# A nanobody against cytochrome b-c1 complex subunit 7

The target is cytochrome b-c1 complex subunit 7 from Mesangiospermae.

Target sequence: MSSLLKSFVDPKKNWLAALHMKTLSRRLRKYGLRYDDLYDPYYDLDVKETLNRLPTEIVDARNQRLKRAMDLSMKHEYLPENLQAMQTPFRGYLKDMLALVKKERAEREALGALPLYQRTIP

Starting nanobody, numbered sequentially along the chain: QLQLVESGGGLVQAGGSMRLSCAASRNLRAVAEGWHRQAPGKQRELVAKIFKGVMDYADSVKGRFTISRDNTKNTVYLQMNSLKVEDTAVYYCAALDFLTADWYWGQGTQVTVSS

Modelled complex:
């Protein structure tokens, strides 16, 4: 029996990954958080720039979710179960703008790396 | 696993200023950090909290205290201005990992405000 058959019929790897995502989803729902809320503008300047460019409504909603999560944790509480069910923890809002910000930064850095003194010398 | 170490406490006159520091041993993805305080004979209370660039404060310290984070040092600061005698307490650095529900606490630093 080839090792390929063993790998194909090993559901533990797929089950553990699915369990991890289910656990992550449940924890985020309990606090009303989205995965994208966990990107940190203090540690990632591209995230900081992204948040500066996003529509105010999206940033305000993010800030309100973060504030609510902090309030719940302080009280050792979770959202009511009916509100937990209404949450969409993997509905993102950063992806497209963050990709654009990263692309623009890479282009700017490549241009800034060209030596100004590197010219044709007679 | 996460270790928190406070520093910066001590004696200060009313109306004075003081900055507390909390150094974290590592950065975790979903951690809120904050400061709590416990005065003699009172329950521990939240003072200030920061999570992903969003700050929140107890009403008793708004406008006087500022929480901030240095992203290069894994350090959270509490700048305390216009200190009052009622601010006298042991101040604790705290962190909550929202993904594991684990709480981490420092050992505390004494702040004493004399009149």
């Amino acid at each position: 029996m080839s090792s390929l058959l063993k790998s194909f019929v090993d559901p533990k790897k797929n089950w553990l990954a699915a369990l991890h995502m289910k656990t992550l989803s449940r924890r985020l729902r309990k606090y009303g958080l989205r995965y994208d809320d966990l990107y940190d503008p203090y540690y990632d300047l591209d995230v900081k720039e992204t948040l500066n460019r996003l529509p105010t409504e999206i940033v305000d909603a993010r800030n309100q979710r973060l504030k609510r999560a902090m309030d719940l944790s302080m009280k050792h509480e979770y959202l009511p179960e009916n509100l937990q069910a209404m949450q969409t923890p993997f509905r993102g809002y950063l992806k497209d703008m963050l990709a654009l910000v990263k692309k623009e930064r890479a282009e700017r850095e490549a241009l800034g790396a060209l030596p100004l003194y590197q010219r044709t010398i007679p | 696993q996460l270790q928190l170490v406070e520093s910066g406490g001590g004696l200060v006159q009313a109306g004075g200023s003081m900055r507390l520091s909390c150094a974290a041993s590592r950065n975790l993805r979903a951690v809120a950090e904050g400061w709590h305080r416990q005065a003699p004979g009172k329950q521990r209370e939240l003072v200030a909290k920061i999570f992903k660039g969003v700050m929140d404060y107890a009403d008793s310290v708004k406008g006087r205290f500022t929480i901030s984070r240095d992203n290069t040092k894994n350090t959270v600061y509490l700048q305390m201005n216009s200190l009052k005698v009622e601010d006298t307490a042991v101040y604790y650095c705290a962190a909550l990992d929202f993904l594991t529900a684990d709480w981490y606490w420092g050992q505390g630093t004494q702040v004493t405000v004399s009149s």

All structures and binding effects here are model predictions, and experiments might show something different.

## The binder's loops around target L33, L38 and D40

Step 1 makes G53K and F98M in the starting nanobody, our template. In CDR2, G53 grazes target P41 and Y42, while in CDR3, F98 nestles among target Y31, L33, A69 and S73. What is the net effect on binding?

Result: A predicted net loss. The variant cannot be placed reliably on the target. Methionine may fill the space less well than a flat ring, or lysine may not fit where glycine does.

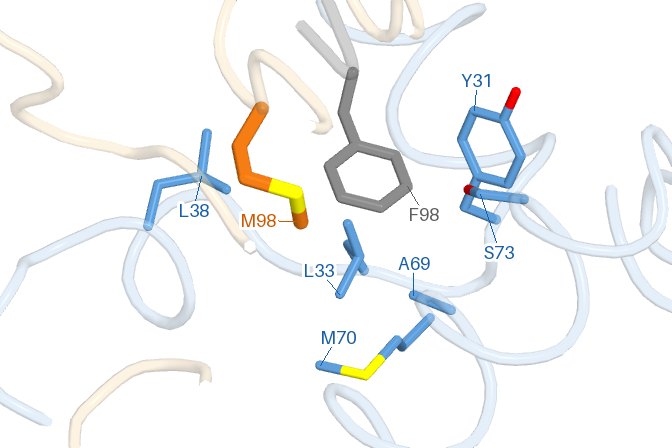
F98M beside target Y31, L33, A69 and S73, with the old side chain gray, the new one orange and target residues blue. These views use one predicted model apiece and draw its polar contacts as dashes; the discussion ignores those that don't recur across predictions.

Step 2 combines R29I with F98V. R29, in CDR1, lies against target Y35 and hydrogen-bonds to it, and F98 covers the patch around target Y31. Does this variant show enhanced affinity over the template?

Result: No, predicted affinity is greatly diminished, and no dependable binding mode emerges. Valine is probably too short for the patch, though the loss of arginine could also contribute.

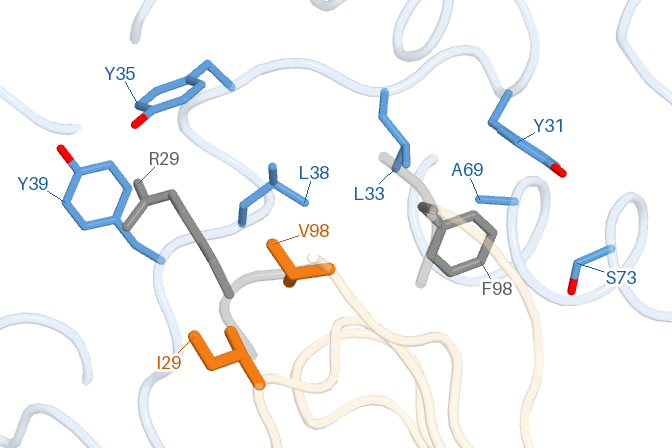
F98V and R29I laid onto the template's pose, near target Y31, L33 and Y35.

Step 3 makes K52N alone. This CDR2 lysine touches target L38 and L66, forms a salt bridge with target D40, and has a backbone hydrogen bond to target R62. Is the variant a stronger or weaker binder than the template?

Result: Weaker, the model predicts, with its placement uncertain. A neutral asparagine cannot keep the salt bridge, and in this template it apparently gains too little in return.

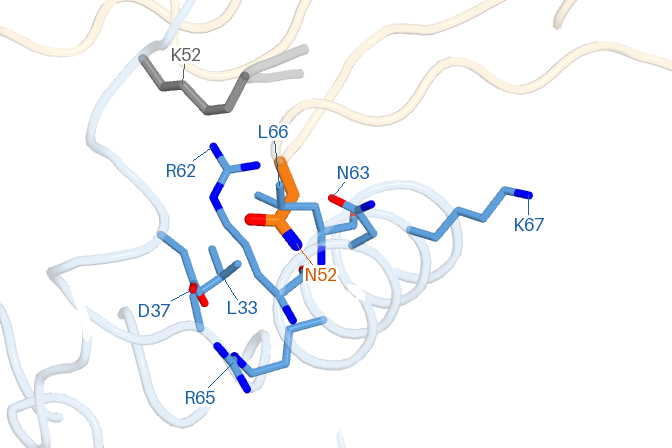
K52N overlaid on the template's pose, near target D37, R62 and L66.

Step 4 makes R29Y, replacing the arginine that bonds to target Y35. Would this variant bind more weakly than the template, or more strongly?

Result: Probably neither, as the two are predicted to be roughly equal. The tyrosine only brushes target Y35 and L38, and binder F51 loses contact with target L38. The arginine's hydrogen bond seems dispensable, but the template stays as it is.

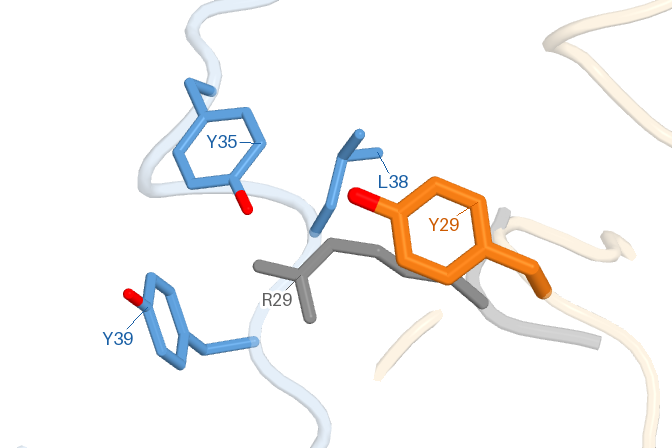
R29Y beside target Y35, L38 and Y39.

Step 5 introduces I50D and A101D. I50 in CDR2 rests against target Y42, and A101 in CDR3 just reaches target R27. What do these changes do to binding overall?

Result: A computed net loss, with no trustworthy picture of the complex. An aspartate near target R27 might look attractive, but partly burying either new charge could cost more than pairing returns.

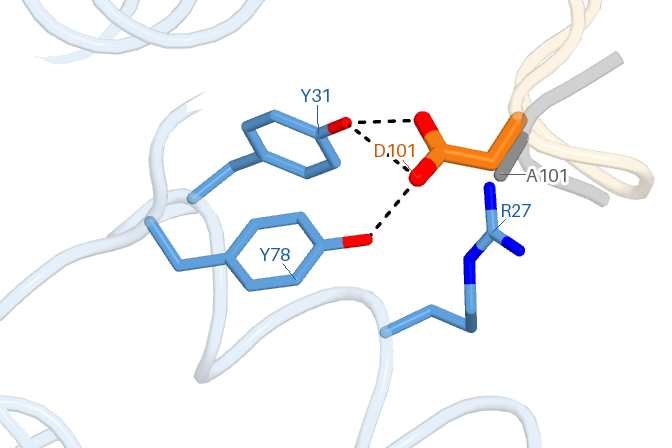
A101D near target R27, Y31 and Y78.

Step 6 pairs R29I with F51V. R29 contacts target Y35, while the CDR2 ring of F51 sits among target L33, L38, L66 and M70. Is affinity enhanced over the template?

Result: No, it falls sharply in the prediction, and the binding geometry is unresolved. Since position 29 tolerates tyrosine, suspicion falls on valine underfilling a hydrophobic hollow. However, R29I also appears in the large loss of step 2 and cannot be cleared.

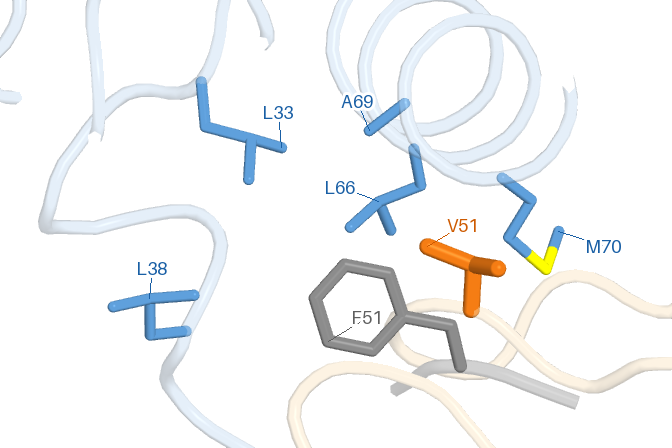
F51V placed on the template's pose, among target L33, L38, L66 and M70.

## The target's stretch from D37 to Y43

Step 7 combines K52N with A101G. K52 holds the salt bridge to target D40, and A101 skims target R27. Is this a stronger or weaker binder than the template?

Result: Stronger, by prediction, and both changes enter the template. N52 hydrogen-bonds to the backbone of target D37, L38 and Y39 while touching target D40 and L66. Binder R69 and K49 gain salt bridges to target D40 and D71 respectively, and binder L28 gains a backbone hydrogen bond to target Y43. Binder R29 gives up its bond to target Y35, F51 its contact with target L38, and L99 its contact with target L24.

Only A101G separates this variant from step 3, so glycine helps when N52 is present. Its own contact remains faint, but it may let CDR3 flex and the binder settle differently.

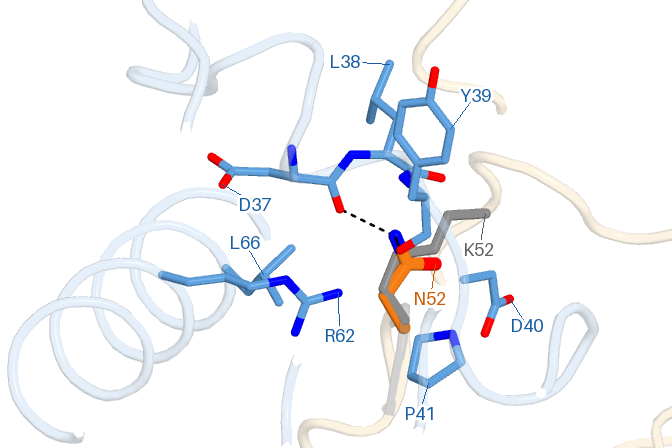
K52N beside target D37, L38, Y39 and D40.

Step 8 makes R29Y and N52D. In the new template, R29 leans on target Y43, and N52 bonds to the target backbone just before D40. Would binding be weaker or stronger?

Result: Most likely much weaker, and the model finds no convincing placement. Aspartate lacks asparagine's side-chain hydrogen-bond donor and would bring a negative charge near target D40. That makes N52D the likelier cause, although R29Y is tested alone only in the earlier template.

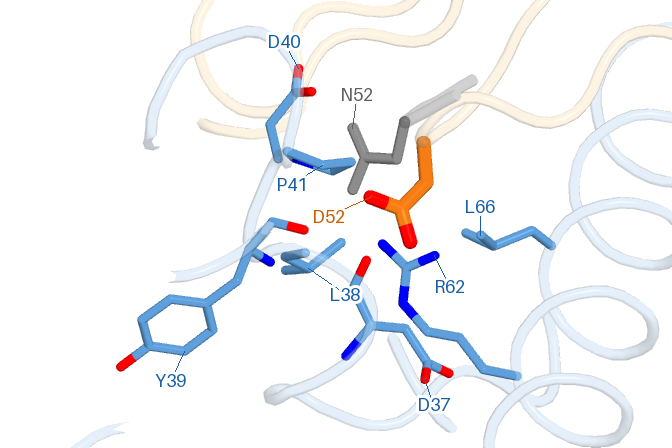
N52D superimposed on the template's pose, near target D37, L38, Y39 and D40.

Step 9 makes N52R, exchanging the amide that bonds to the target backbone for a long, positive side chain. What is the net effect on binding?

Result: A net loss in the model. R52 forms a salt bridge with target D40 and bonds to the backbone of target L38, but the bonds to target D37 and Y39 disappear. Among other shifts, binder K49 trades its salt bridge with target D71 for a hydrogen bond to target S73. With G101 present, a compact amide seems to suit this site better than a charge.

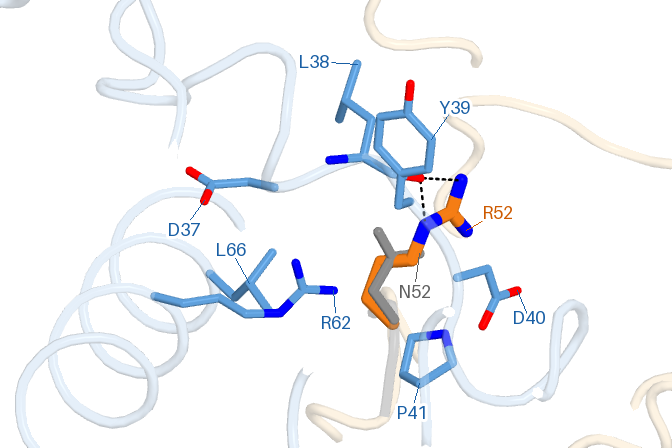
N52R beside target L38, D40 and L66.

## Around target M70, M74 and Y42

Step 10 makes G34F and F51H. G34 in CDR1 has only glancing contact with target M74, while F51 presses against target L33, L66 and M70. Does the variant show enhanced affinity?

Result: No, computed affinity is greatly diminished, and no reliable complex emerges. Histidine is probably too polar for these neighbors, and a ring in place of glycine may also crowd the binder's own fold.

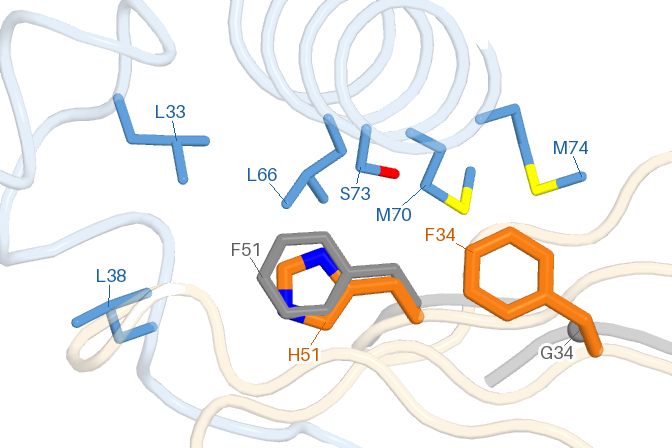
F51H and G34F with target L33, L66, M70 and M74.

Step 11 makes L28D and I50W. L28 in CDR1 touches target Y43 and has a backbone hydrogen bond to it, and I50 meets target Y42. Is the variant stronger or weaker than the template?

Result: Weaker, as modelled. W50 still meets target Y42, but D28 has no stable target contact. Binder R69 parts from target Y42, and binder T100 loses its backbone hydrogen bond to target R27. Either the new charge or the added bulk could be unsettling the fit.

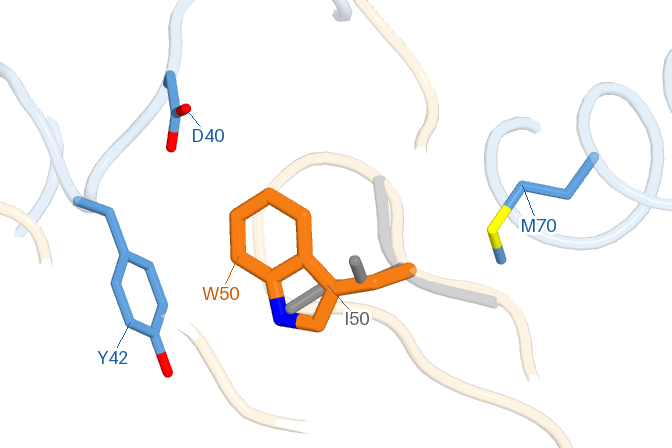
I50W near target D40, Y42 and M70.

Step 12 pairs A32F with F51H. A32 in CDR1 lies at the fringe of target M70 and M74, and F51 occupies the hollow by target L66. Would this variant bind more weakly or more strongly?

Result: Far more weakly, the model expects, with no clear binding mode. F51H is common to this loss and step 10, which suggests the hollow prefers a nonpolar ring. Both variants also add a bulky residue, so histidine's share remains uncertain.

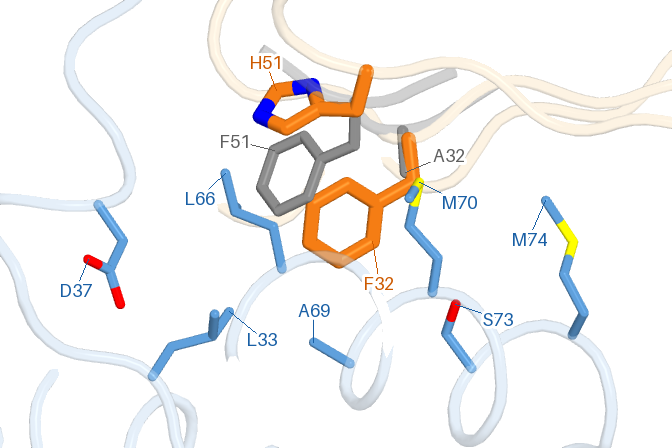
F51H and A32F among target L33, L66, M70 and M74.

## Along the target from N63 to H76

Step 13 makes L96F, changing a CDR3 leucine that rests on target S73. What is the net effect on binding?

Result: A large predicted gain, and F96 joins the template. The ring keeps the contact with target S73 and also reaches target Y31. Binder F98 gains a backbone hydrogen bond to target R27, L99 returns to target L24, and W103 hydrogen-bonds to target H76.

The larger side chain probably fills a gap and seats CDR3 more firmly. That appears to outweigh losing binder A30's contact with target L38, I50's with target Y42, and K49's salt bridge to target D71.

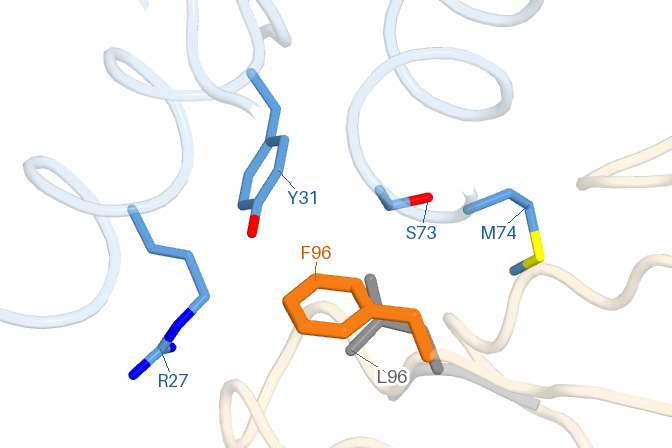
L96F with target R27, Y31, S73 and M74.

Step 14 makes V54E and A95V. V54 in CDR2 lies along target N63, L66, K67 and M70, while A95 in CDR3 hardly reaches target M74. Is affinity enhanced over the template?

Result: No, it is predicted to be diminished. E54 retains only target N63 and L66, and V95 makes no lasting contact. Backbone hydrogen bonds to target Y43, R62 and R27 also go. Despite the nearby target K67, this helix face probably prefers a nonpolar partner, though A95V may share the blame.

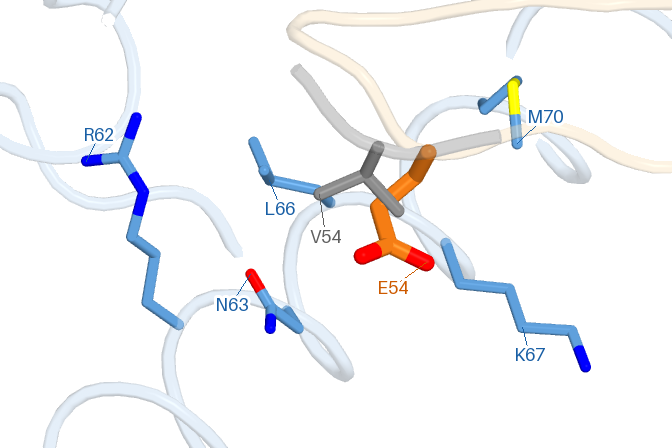
V54E beside target N63, L66, K67 and M70.

Step 15 makes F51M and D56Y, both in CDR2. F51 contacts target L33, L66 and M70, and D56 rests against target K67. Is this a stronger or weaker binder?

Result: Weaker, by prediction. M51 keeps target L66 and M70 but misses L33. Y56 leaves target K67 for M70 and D71, hydrogen-bonding to the latter, while binder L28 and R29 lose contacts with target Y43. The new bond may not repay those losses, but the two changes cannot be separated.

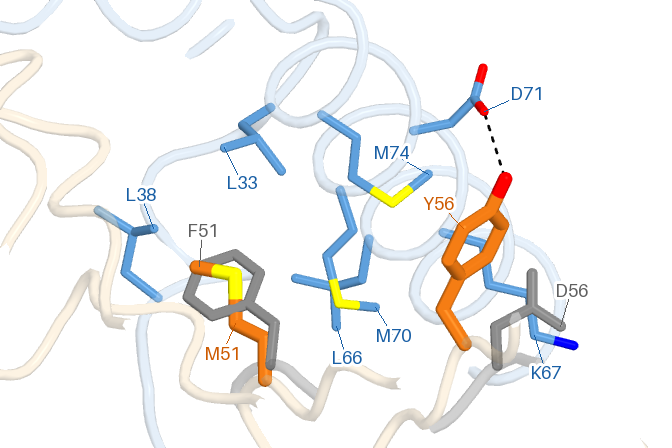
F51M and D56Y with target L33, L66, K67, M70 and D71.

Step 16 makes E33V and W103S. E33 in CDR1 grazes target M74, while W103 in CDR3 lies against target S73, M74 and H76 and hydrogen-bonds to that histidine. Would binding be weaker or stronger?

Result: Stronger, most likely, according to the model, and both changes are kept. V33 only brushes target M74, S103 scarcely meets target H76, and binder F51 loses contact with target L33. The contacts do not explain the gain. Removing a charge near target M74 might help, but neither change is tested alone.

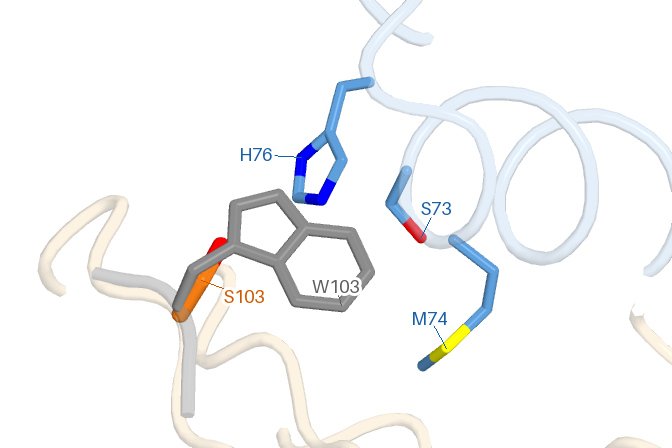
W103S beside target S73, M74 and H76.

## The interface as a whole

The best design carries E33V, K52N, L96F, A101G and W103S, and is predicted to bind far better than the starting nanobody.

Its sequence: QLQLVESGGGLVQAGGSMRLSCAASRNLRAVAVGWHRQAPGKQRELVAKIFNGVMDYADSVKGRFTISRDNTKNTVYLQMNSLKVEDTAVYYCAAFDFLTGDSYWGQGTQVTVSS

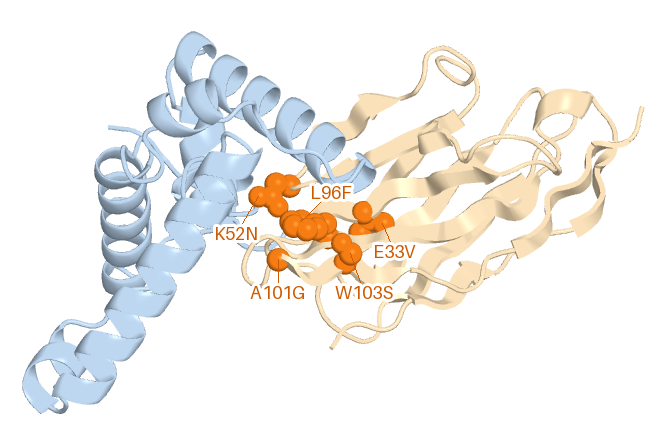
The whole complex, with the target pale blue, the binder pale orange and the side chains that differ from the start as orange spheres.

What does this target want from a binder? The predictions favor aromatic rings on its largely hydrophobic helical surface. The clearest case is binder F96, spanning target Y31 and S73. Binder F98 against target Y31, L33 and A69, and F51 against target L66 and M70, also look worth keeping, although their replacements always come with another change.

At the target's D37 to Y43 stretch, the predictions favor asparagine at binder position 52 to bond with the backbone, provided glycine occupies position 101. Binder R69 supplies the positive partner for target D40, and CDR1 holds target Y43. A small nonpolar side chain appears to suit binder position 54, while W103 can give way to serine, at least alongside V33.

The predictions argue against smaller or more polar side chains at binder positions 51 and 98. With less certainty about the individual causes, they also disfavor new negative charges at 28, 50, 52, 54 and 101, and bulky rings at 32 and 34.